The target is an HPt domain-containing protein from Bacteroidota.

Target sequence: MHHSPDALAGFSLYLKGKVSDSIKSALDSWGLVVYSGDSFQEDVHYDLVIEKDQIPMKDSDSIFQFLSDNFPPVPAVRADEKAINLLYKDMPELILEVNTLAKASLQEDLEVLRSANDLDVTASILHKMKTTLAHIGYIGLQSEVVAWERIWKHGQGQSSRFENWTDHKDSLLSRISAVEELL

Starting binder: RRRRRRRRRRRPRRRLASALKDFRKLRRRGEARDDGDTPELRAAAEEFWDALSEYVDAVAEEA

This is the structural model for those sequences.
Amino acid sequence: MHHSPDALAGFSLYLKGKVSDSIKSALDSWGLVVYSGDSFQEDVHYDLVIEKDQIPMKDSDSIFQFLSDNFPPVPAVRADEKAINLLYKDMPELILEVNTLAKASLQEDLEVLRSANDLDVTASILHKMKTTLAHIGYIGLQSEVVAWERIWKHGQGQSSRFENWTDHKDSLLSRISAVEELL
Amino acid sequence: RRRRRRRRRRRPRRRLASALKDFRKLRRRGEARDDGDTPELRAAAEEFWDALSEYVDAVAEEA
């Protein structure tokens, strides 16, 4: 079975141990934010933490079903501190200005998006938001926004998470609004 | 390899530093005058955002 490229977009997974390149490629293809490495970061929120020996099967369908069954219904909202550090290590003084502009941009975009009925307007605003979310390190939310934009540009996905914008809009916007309020 | 990476980031970094300086100057001016929505400030904010995007792309390409 071939799963949608964005079916797990937004979820964060910490995977302890090494997996084959084919398993890693499958995880990446589903839009997951996958973390692995030598040390677990206790102050970072992950939607799921697993050991490689907990992966029940060798094929991608079994792995996908296991992950789908064990992730929470909705990805947690969090900033990726590694991403932020990578972006701003050479100019950390930027962070204040970036947060200021990101807050204003998200506030304006949310106002437009809450009342938007036009798909072209919606897609345009989500395109702006994905850039803003990337600049402030909200990689999971950015991935969800990219998933919606991609479906509208390239056709419908096979995931229930990205089938009906009207049913999912309020959840996504509420989580983006929470980010705006924290800035 | 290293020389190539430094040249790729050099222009975006300079652009970003200049845009940051201009944006800070105009933002402080608006705060002092209680007039935080001028065409000059909007233009400076837009340039800062554009320069940031170019810089972020350069950093991501290195990773």

Every structure and outcome here is a computed prediction, and none has been tested by experiment.

The first variant makes two mutations in the binder's second helix, V56F and A60I. V56 rests against target L87, while A60 has no steady contact with the target. The pair is predicted to bind far better than the starting design, and it becomes the baseline.

F56 keeps the L87 contact and also reaches target Y88 and H135, and I60 packs on L87. Elsewhere on the binder, Y55 gains a hydrogen bond to target D90 and a contact with M91, and A63 meets L86, although the first helix gives up some packing on L94 and E97. The larger hydrophobic side chains probably cover the surface around L87 more fully, but their separate contributions are unknown.

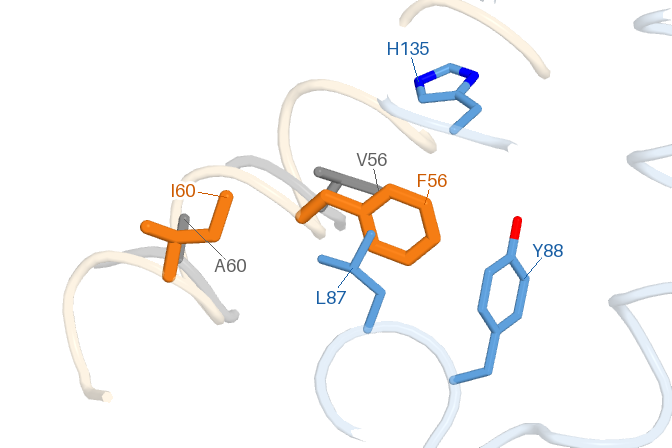
V56F and A60I beside target L87, Y88 and H135, with old side chains in gray, new ones in orange and target residues in blue. The close-ups each come from a single predicted structure, whose polar contacts are dashed; some don't hold up in repeat predictions, and the text doesn't count them.

Next is L52A, which shortens a second-helix leucine that packs against target V98 and H135. It scores above the baseline and is carried forward.

A52 itself makes no steady contact, so the gain seems to be indirect. Binder R13 now hydrogen bonds to the backbone of target D90 and touches M91, and binder L16 regains L94. Some other contacts go, including the Y55 hydrogen bond. One possibility is that, with a bulky F56 one turn away, a small residue at 52 lets the helices settle more comfortably.

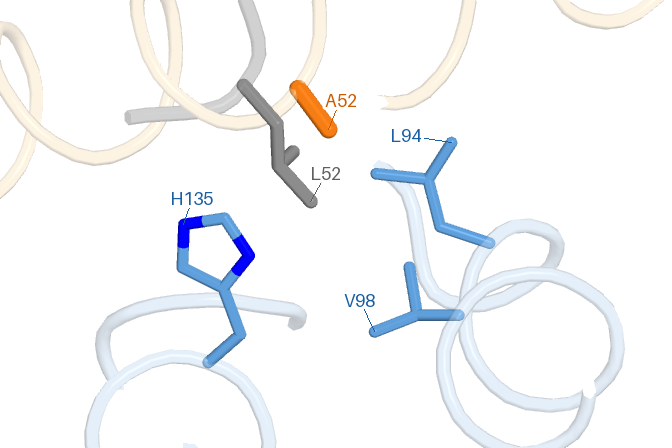
L52A with target L94, V98 and H135.

E61A removes a charge near the end of the binder's second helix, where the glutamate has no lasting contact with the target. Predicted binding is essentially unchanged, so the baseline keeps E61. The alanine makes no steady contact either, as expected for a position outside the interface.

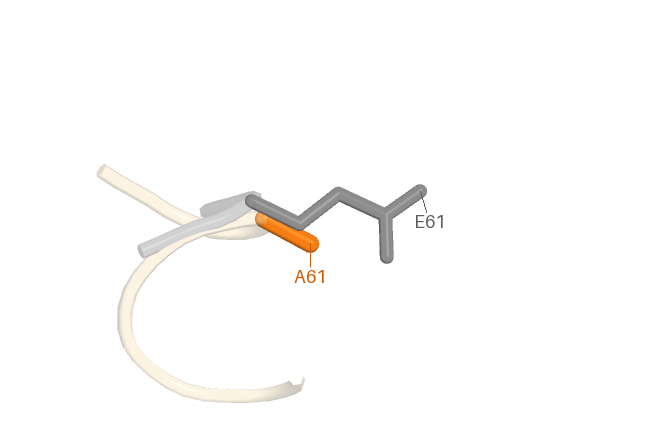
E61A, with no target residue close enough to be drawn.

In the first helix, L20Q is paired with R27Q. Binder L20 packs against target E97, and R27 both packs on that glutamate and forms a salt bridge with it. This variant is predicted to bind worse and is dropped.

Q20 hydrogen bonds to target E97 and the backbone of E93, and it packs on L94 and E97. Q27 loses the salt bridge and only grazes T100. New hydrogen bonds need not be a net gain, because a polar group has to shed water to make them. That cost at 20, the lost charge at 27, or both could explain the result.

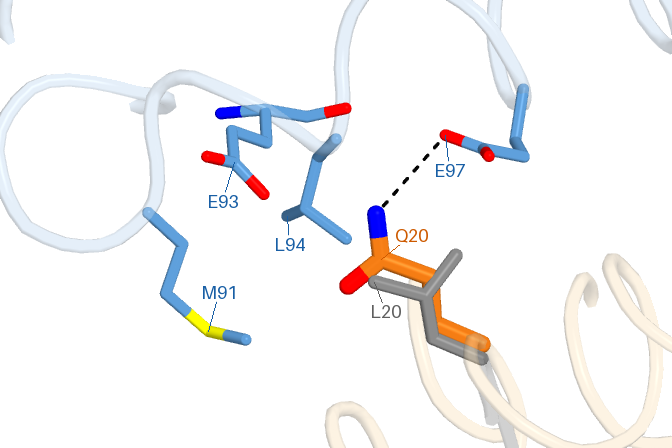
L20Q among target M91, E93, L94 and E97.

L16V and G30A also sit in the binder's first helix. L16 lies against target M91 and L94, and G30 has no steady partner on the target. Together the mutations are expected to help, and both join the baseline.

V16 touches the same residues as the leucine, A30 stays out of the interface, and binder L20 picks up target E93. So small a change in contacts explains little. Alanine favors a helix more than glycine does, and valine might fit more snugly, but neither mutation is tested alone.

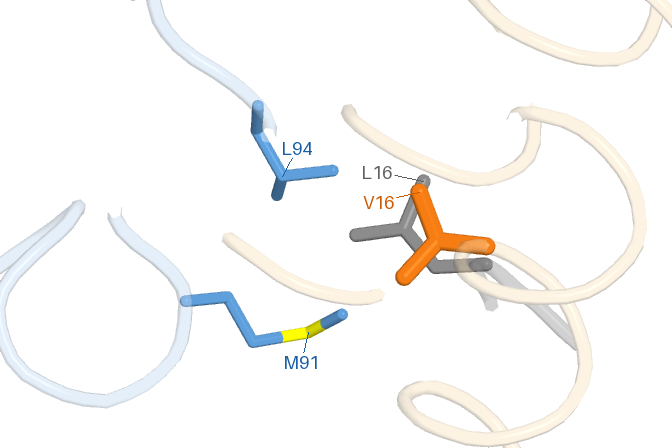
L16V against target M91 and L94.

The next variant changes one residue in each binder helix, R27K and S53E. R27 forms its salt bridge with target E97, and S53 hydrogen bonds to target H135. The result scores level with the baseline, and neither mutation is kept.

K27 preserves the salt bridge, while E53 trades the hydrogen bond for packing on T131 and H135. Unless opposing effects cancel, both positions appear to allow some variation.

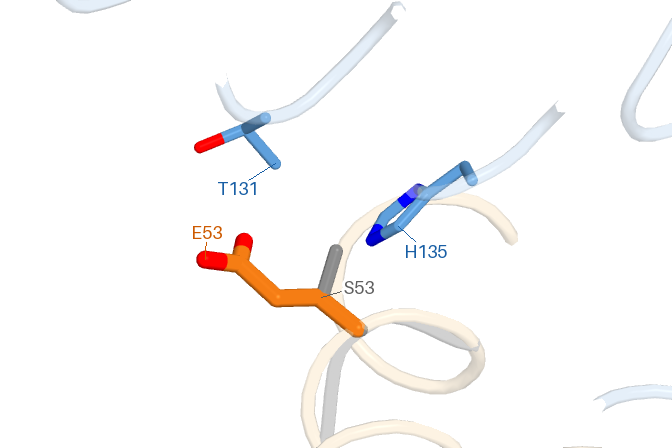
S53E near target T131 and H135.

A52W and Y55L move bulk along the binder's second helix. A52 only brushes target V98, whereas Y55 packs on M91 and L94. The combination is predicted to bind far worse and is discarded.

The variant has no reliable binding pose, so there are no new contacts to interpret. Tryptophan could crowd a site where shortening leucine was favorable, and leucine may not replace the tyrosine ring at 55. Either could be enough.

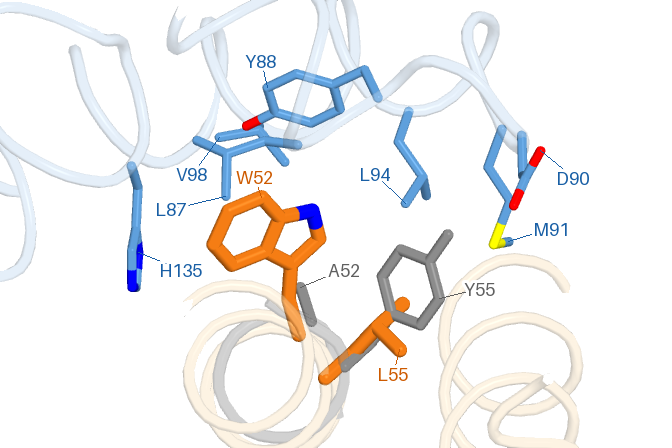
A52W and Y55L with nearby target residues, including M91, L94, V98 and H135.

R24I comes with F48Y. Binder R24, in the first helix, packs on target E97, forms a salt bridge with it and hydrogen bonds to the backbone of E93. Binder F48, in the second, sits against L94, E97, V98 and L101. The variant scores far below the baseline, which stays as it is.

Its placement on the target is uncertain. Isoleucine cannot make the polar contacts of arginine, and tyrosine may push a hydroxyl into a mostly hydrophobic patch with nothing suitable to bond to. The blame cannot be divided between them.

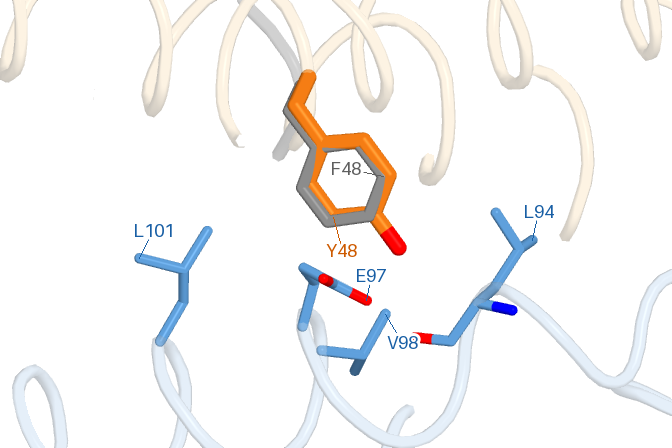
F48Y laid onto the baseline's pose, with target L94, E97, V98 and L101.

L20D and R27Y return to the binder's first helix, where L20 now packs on target E93 and E97, and R27 pairs with the charge of E97. These mutations are predicted to weaken binding sharply and are left behind.

No dependable complex emerges. Aspartate would put a negative charge beside two target glutamates just as R27Y removes a positive one, so repulsion is a plausible cause. Aspartate is also a poor helix former.

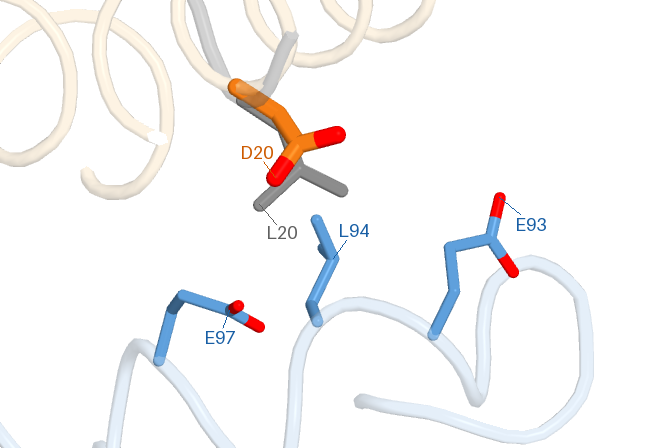
L20D placed on the baseline's pose, next to target E93, L94 and E97.

Y55K and V59R put positive charges on successive turns of the binder's second helix. Y55 covers target M91 and L94, and V59 touches L86. The pair is expected to hurt binding badly and is not adopted.

The binder is no longer placed with any confidence. Although target D90 is nearby, the surface these positions cover is hydrophobic, and burying charged groups against it is likely to be costly.

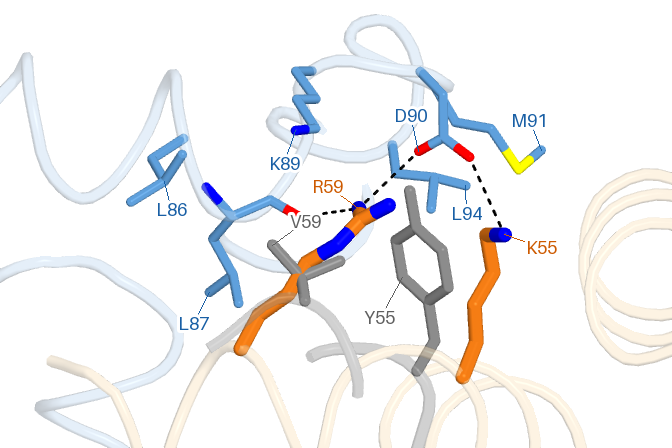
V59R and Y55K with nearby target residues, including L86, D90, M91 and L94.

R24K and R27E change both binder arginines that form salt bridges with target E97. R24 also supplies the hydrogen bond to the E93 backbone. The mutations make no real difference to predicted binding, and the baseline retains its arginines.

K24 only packs on E97, and E27 puts a like charge close to it. These polar contacts therefore seem less important than they look, perhaps because water screens them. By inference, the earlier losses involving 24 or 27 may owe more to the accompanying mutations at 20 and 48, though different replacements were used there.

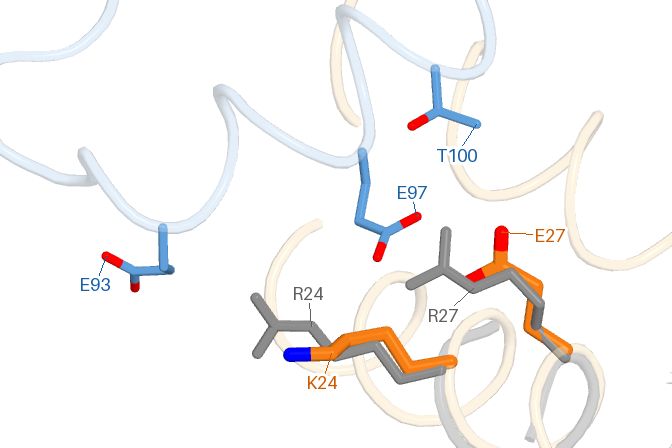
R24K and R27E near target E93, E97 and T100.

L20I is combined with Y55R. Binder L20 contacts target E93 and E97, while Y55 lies over M91 and L94. This variant is predicted to bind much worse, so it is set aside.

No trustworthy pose is found. Leucine to isoleucine is the milder change, although branching near the backbone can disturb helix packing. Suspicion falls more on Y55R, since the other variants lacking this tyrosine also fare poorly.

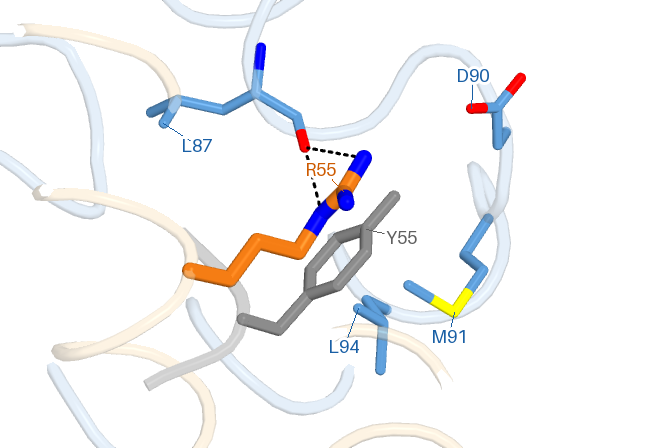
Y55R with target L87, D90, M91 and L94.

R24Y and V59Y introduce a tyrosine into each binder helix. R24 engages target E93 and E97, and V59 rests on L86. The variant falls far below the baseline and goes no further.

With the pose unresolved, any explanation is tentative. Lysine is tolerated at 24 alongside R27E, so the lost salt bridge is unlikely to be the whole cause. A rigid ring may fit poorly at 24, or be too large for the space at 59.

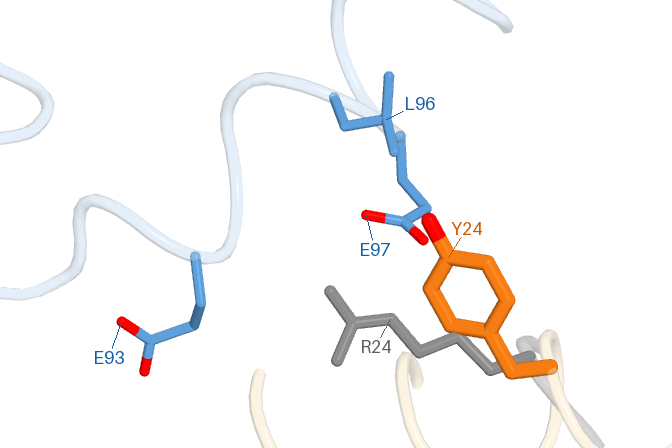
R24Y overlaid on the baseline's pose, beside target E93, L96 and E97.

I60W enlarges the residue near the end of the binder's second helix that packs on target L87. It is predicted to bind about as well as the baseline, and isoleucine stays.

W60 reaches target A83 and L86 as well as L87, and binder V59 also meets L87. There appears to be room for a large ring at this edge of the interface, but the wider contact brings no clear predicted benefit.

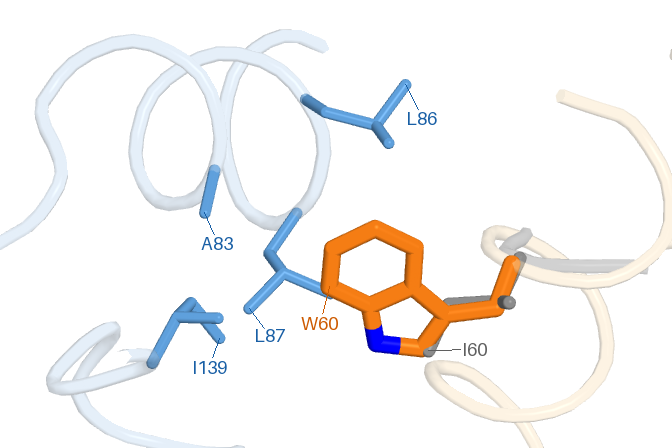
I60W with target A83, L86, L87 and I139.

Y55M, on its own, replaces the binder ring that covers target M91 and L94 with a flexible hydrophobic chain. The mutation is predicted to weaken binding greatly and is not kept.

Again the binding pose is uncertain, but this time the loss belongs to position 55 alone. Hydrophobicity is apparently not enough, and the broad, rigid shape of tyrosine probably matters, perhaps along with its hydroxyl. Losing Y55 could thus account for the earlier variants containing Y55L, Y55K and Y55R, leaving the effects of A52W, V59R and L20I unsettled.

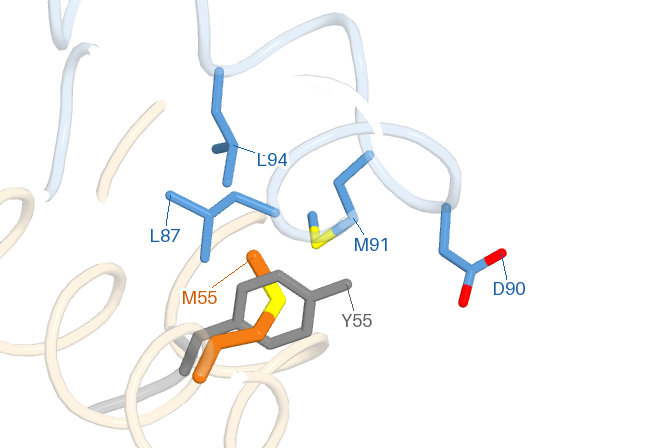
Y55M laid onto the baseline's pose, with target L87, D90, M91 and L94.

R13Q and S53T alter two of the binder's hydrogen bonding residues. R13, in the first helix, bonds to the backbone of target D90 and packs on M91, while S53 bonds to H135. The variant scores about the same, leaving the baseline in place.

Q13 keeps the M91 contact without the hydrogen bond. T53 keeps its bond to H135 and adds some packing there. The bond from position 13 looks dispensable, unless the threonine makes up for it.

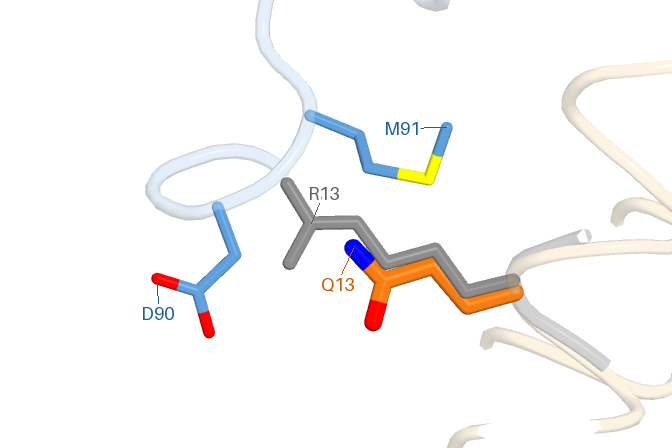
R13Q beside target D90 and M91.

R13E reverses the charge of that same binder residue next to target D90 and M91, and I60L swaps the isoleucine on target L87 for its isomer. Predicted binding hardly moves, and neither mutation is taken up.

E13 still packs on M91, and L60 still packs on L87. Arginine, glutamine and glutamate can all lay their nonpolar stems against methionine, which may be why the charge at 13 seems to matter so little.

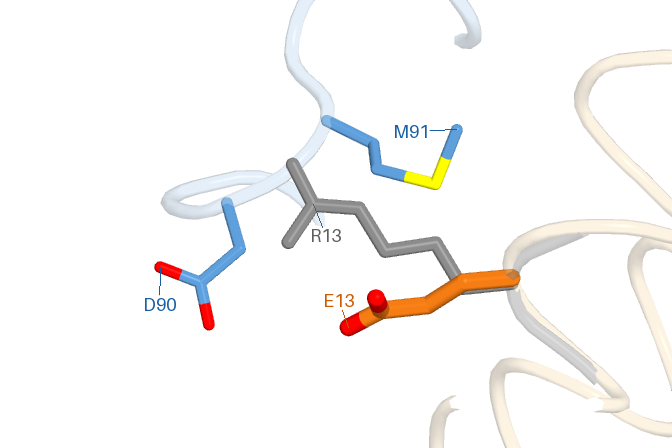
R13E next to target D90 and M91.

The best design overall carries L16V, G30A, L52A, V56F and A60I. It has a confidently modelled interface and is predicted to bind far better than the starting binder.

Final binder: RRRRRRRRRRRPRRRVASALKDFRKLRRRAEARDDGDTPELRAAAEEFWDAASEYFDAVIEEA

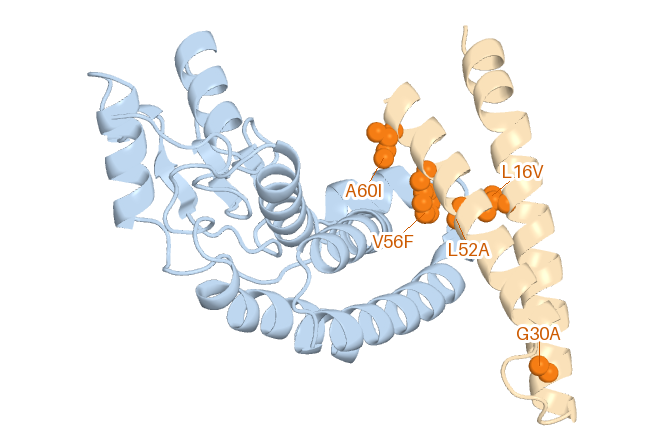
The whole final complex, with the target in pale blue, the binder in pale orange and side chains that differ from the start as orange spheres.

For this target, the predictions favor a binder that covers the hydrophobic surface from L86 and L87 through M91, L94 and V98 to L101 with well-fitted aromatic residues. The clearest preference is for binder Y55 over target M91 and L94. Binder F56 spans L87, Y88, L94, V98 and H135, while F48 and W49 extend the coverage to L101, with W49 also reaching A102, T132 and H135. W49 and F23, which lies on target E97 and L101, are never mutated, so only their contacts argue for them.

Around those rings, the predictions favor a small residue at binder position 52 and a hydrophobic one at 60, where isoleucine, leucine and tryptophan all appear to serve. Valine at 16 and 59, leucine at 20 and alanine at 30 are supported only by variants with paired mutations. Binder positions 13, 27, 53 and 61 look permissive, and 24 accepts a long, flexible lysine as well as arginine.

The main thing to avoid is replacing Y55 with a nonaromatic side chain. On weaker evidence, the predictions also disfavor a polar or acidic residue at 20, a hydroxyl on the ring at 48, isoleucine or tyrosine at 24, and a large side chain at 59. Extra hydrogen bonds or contacts do not by themselves improve predicted binding, which seems to depend most on how well the nonpolar surfaces fit.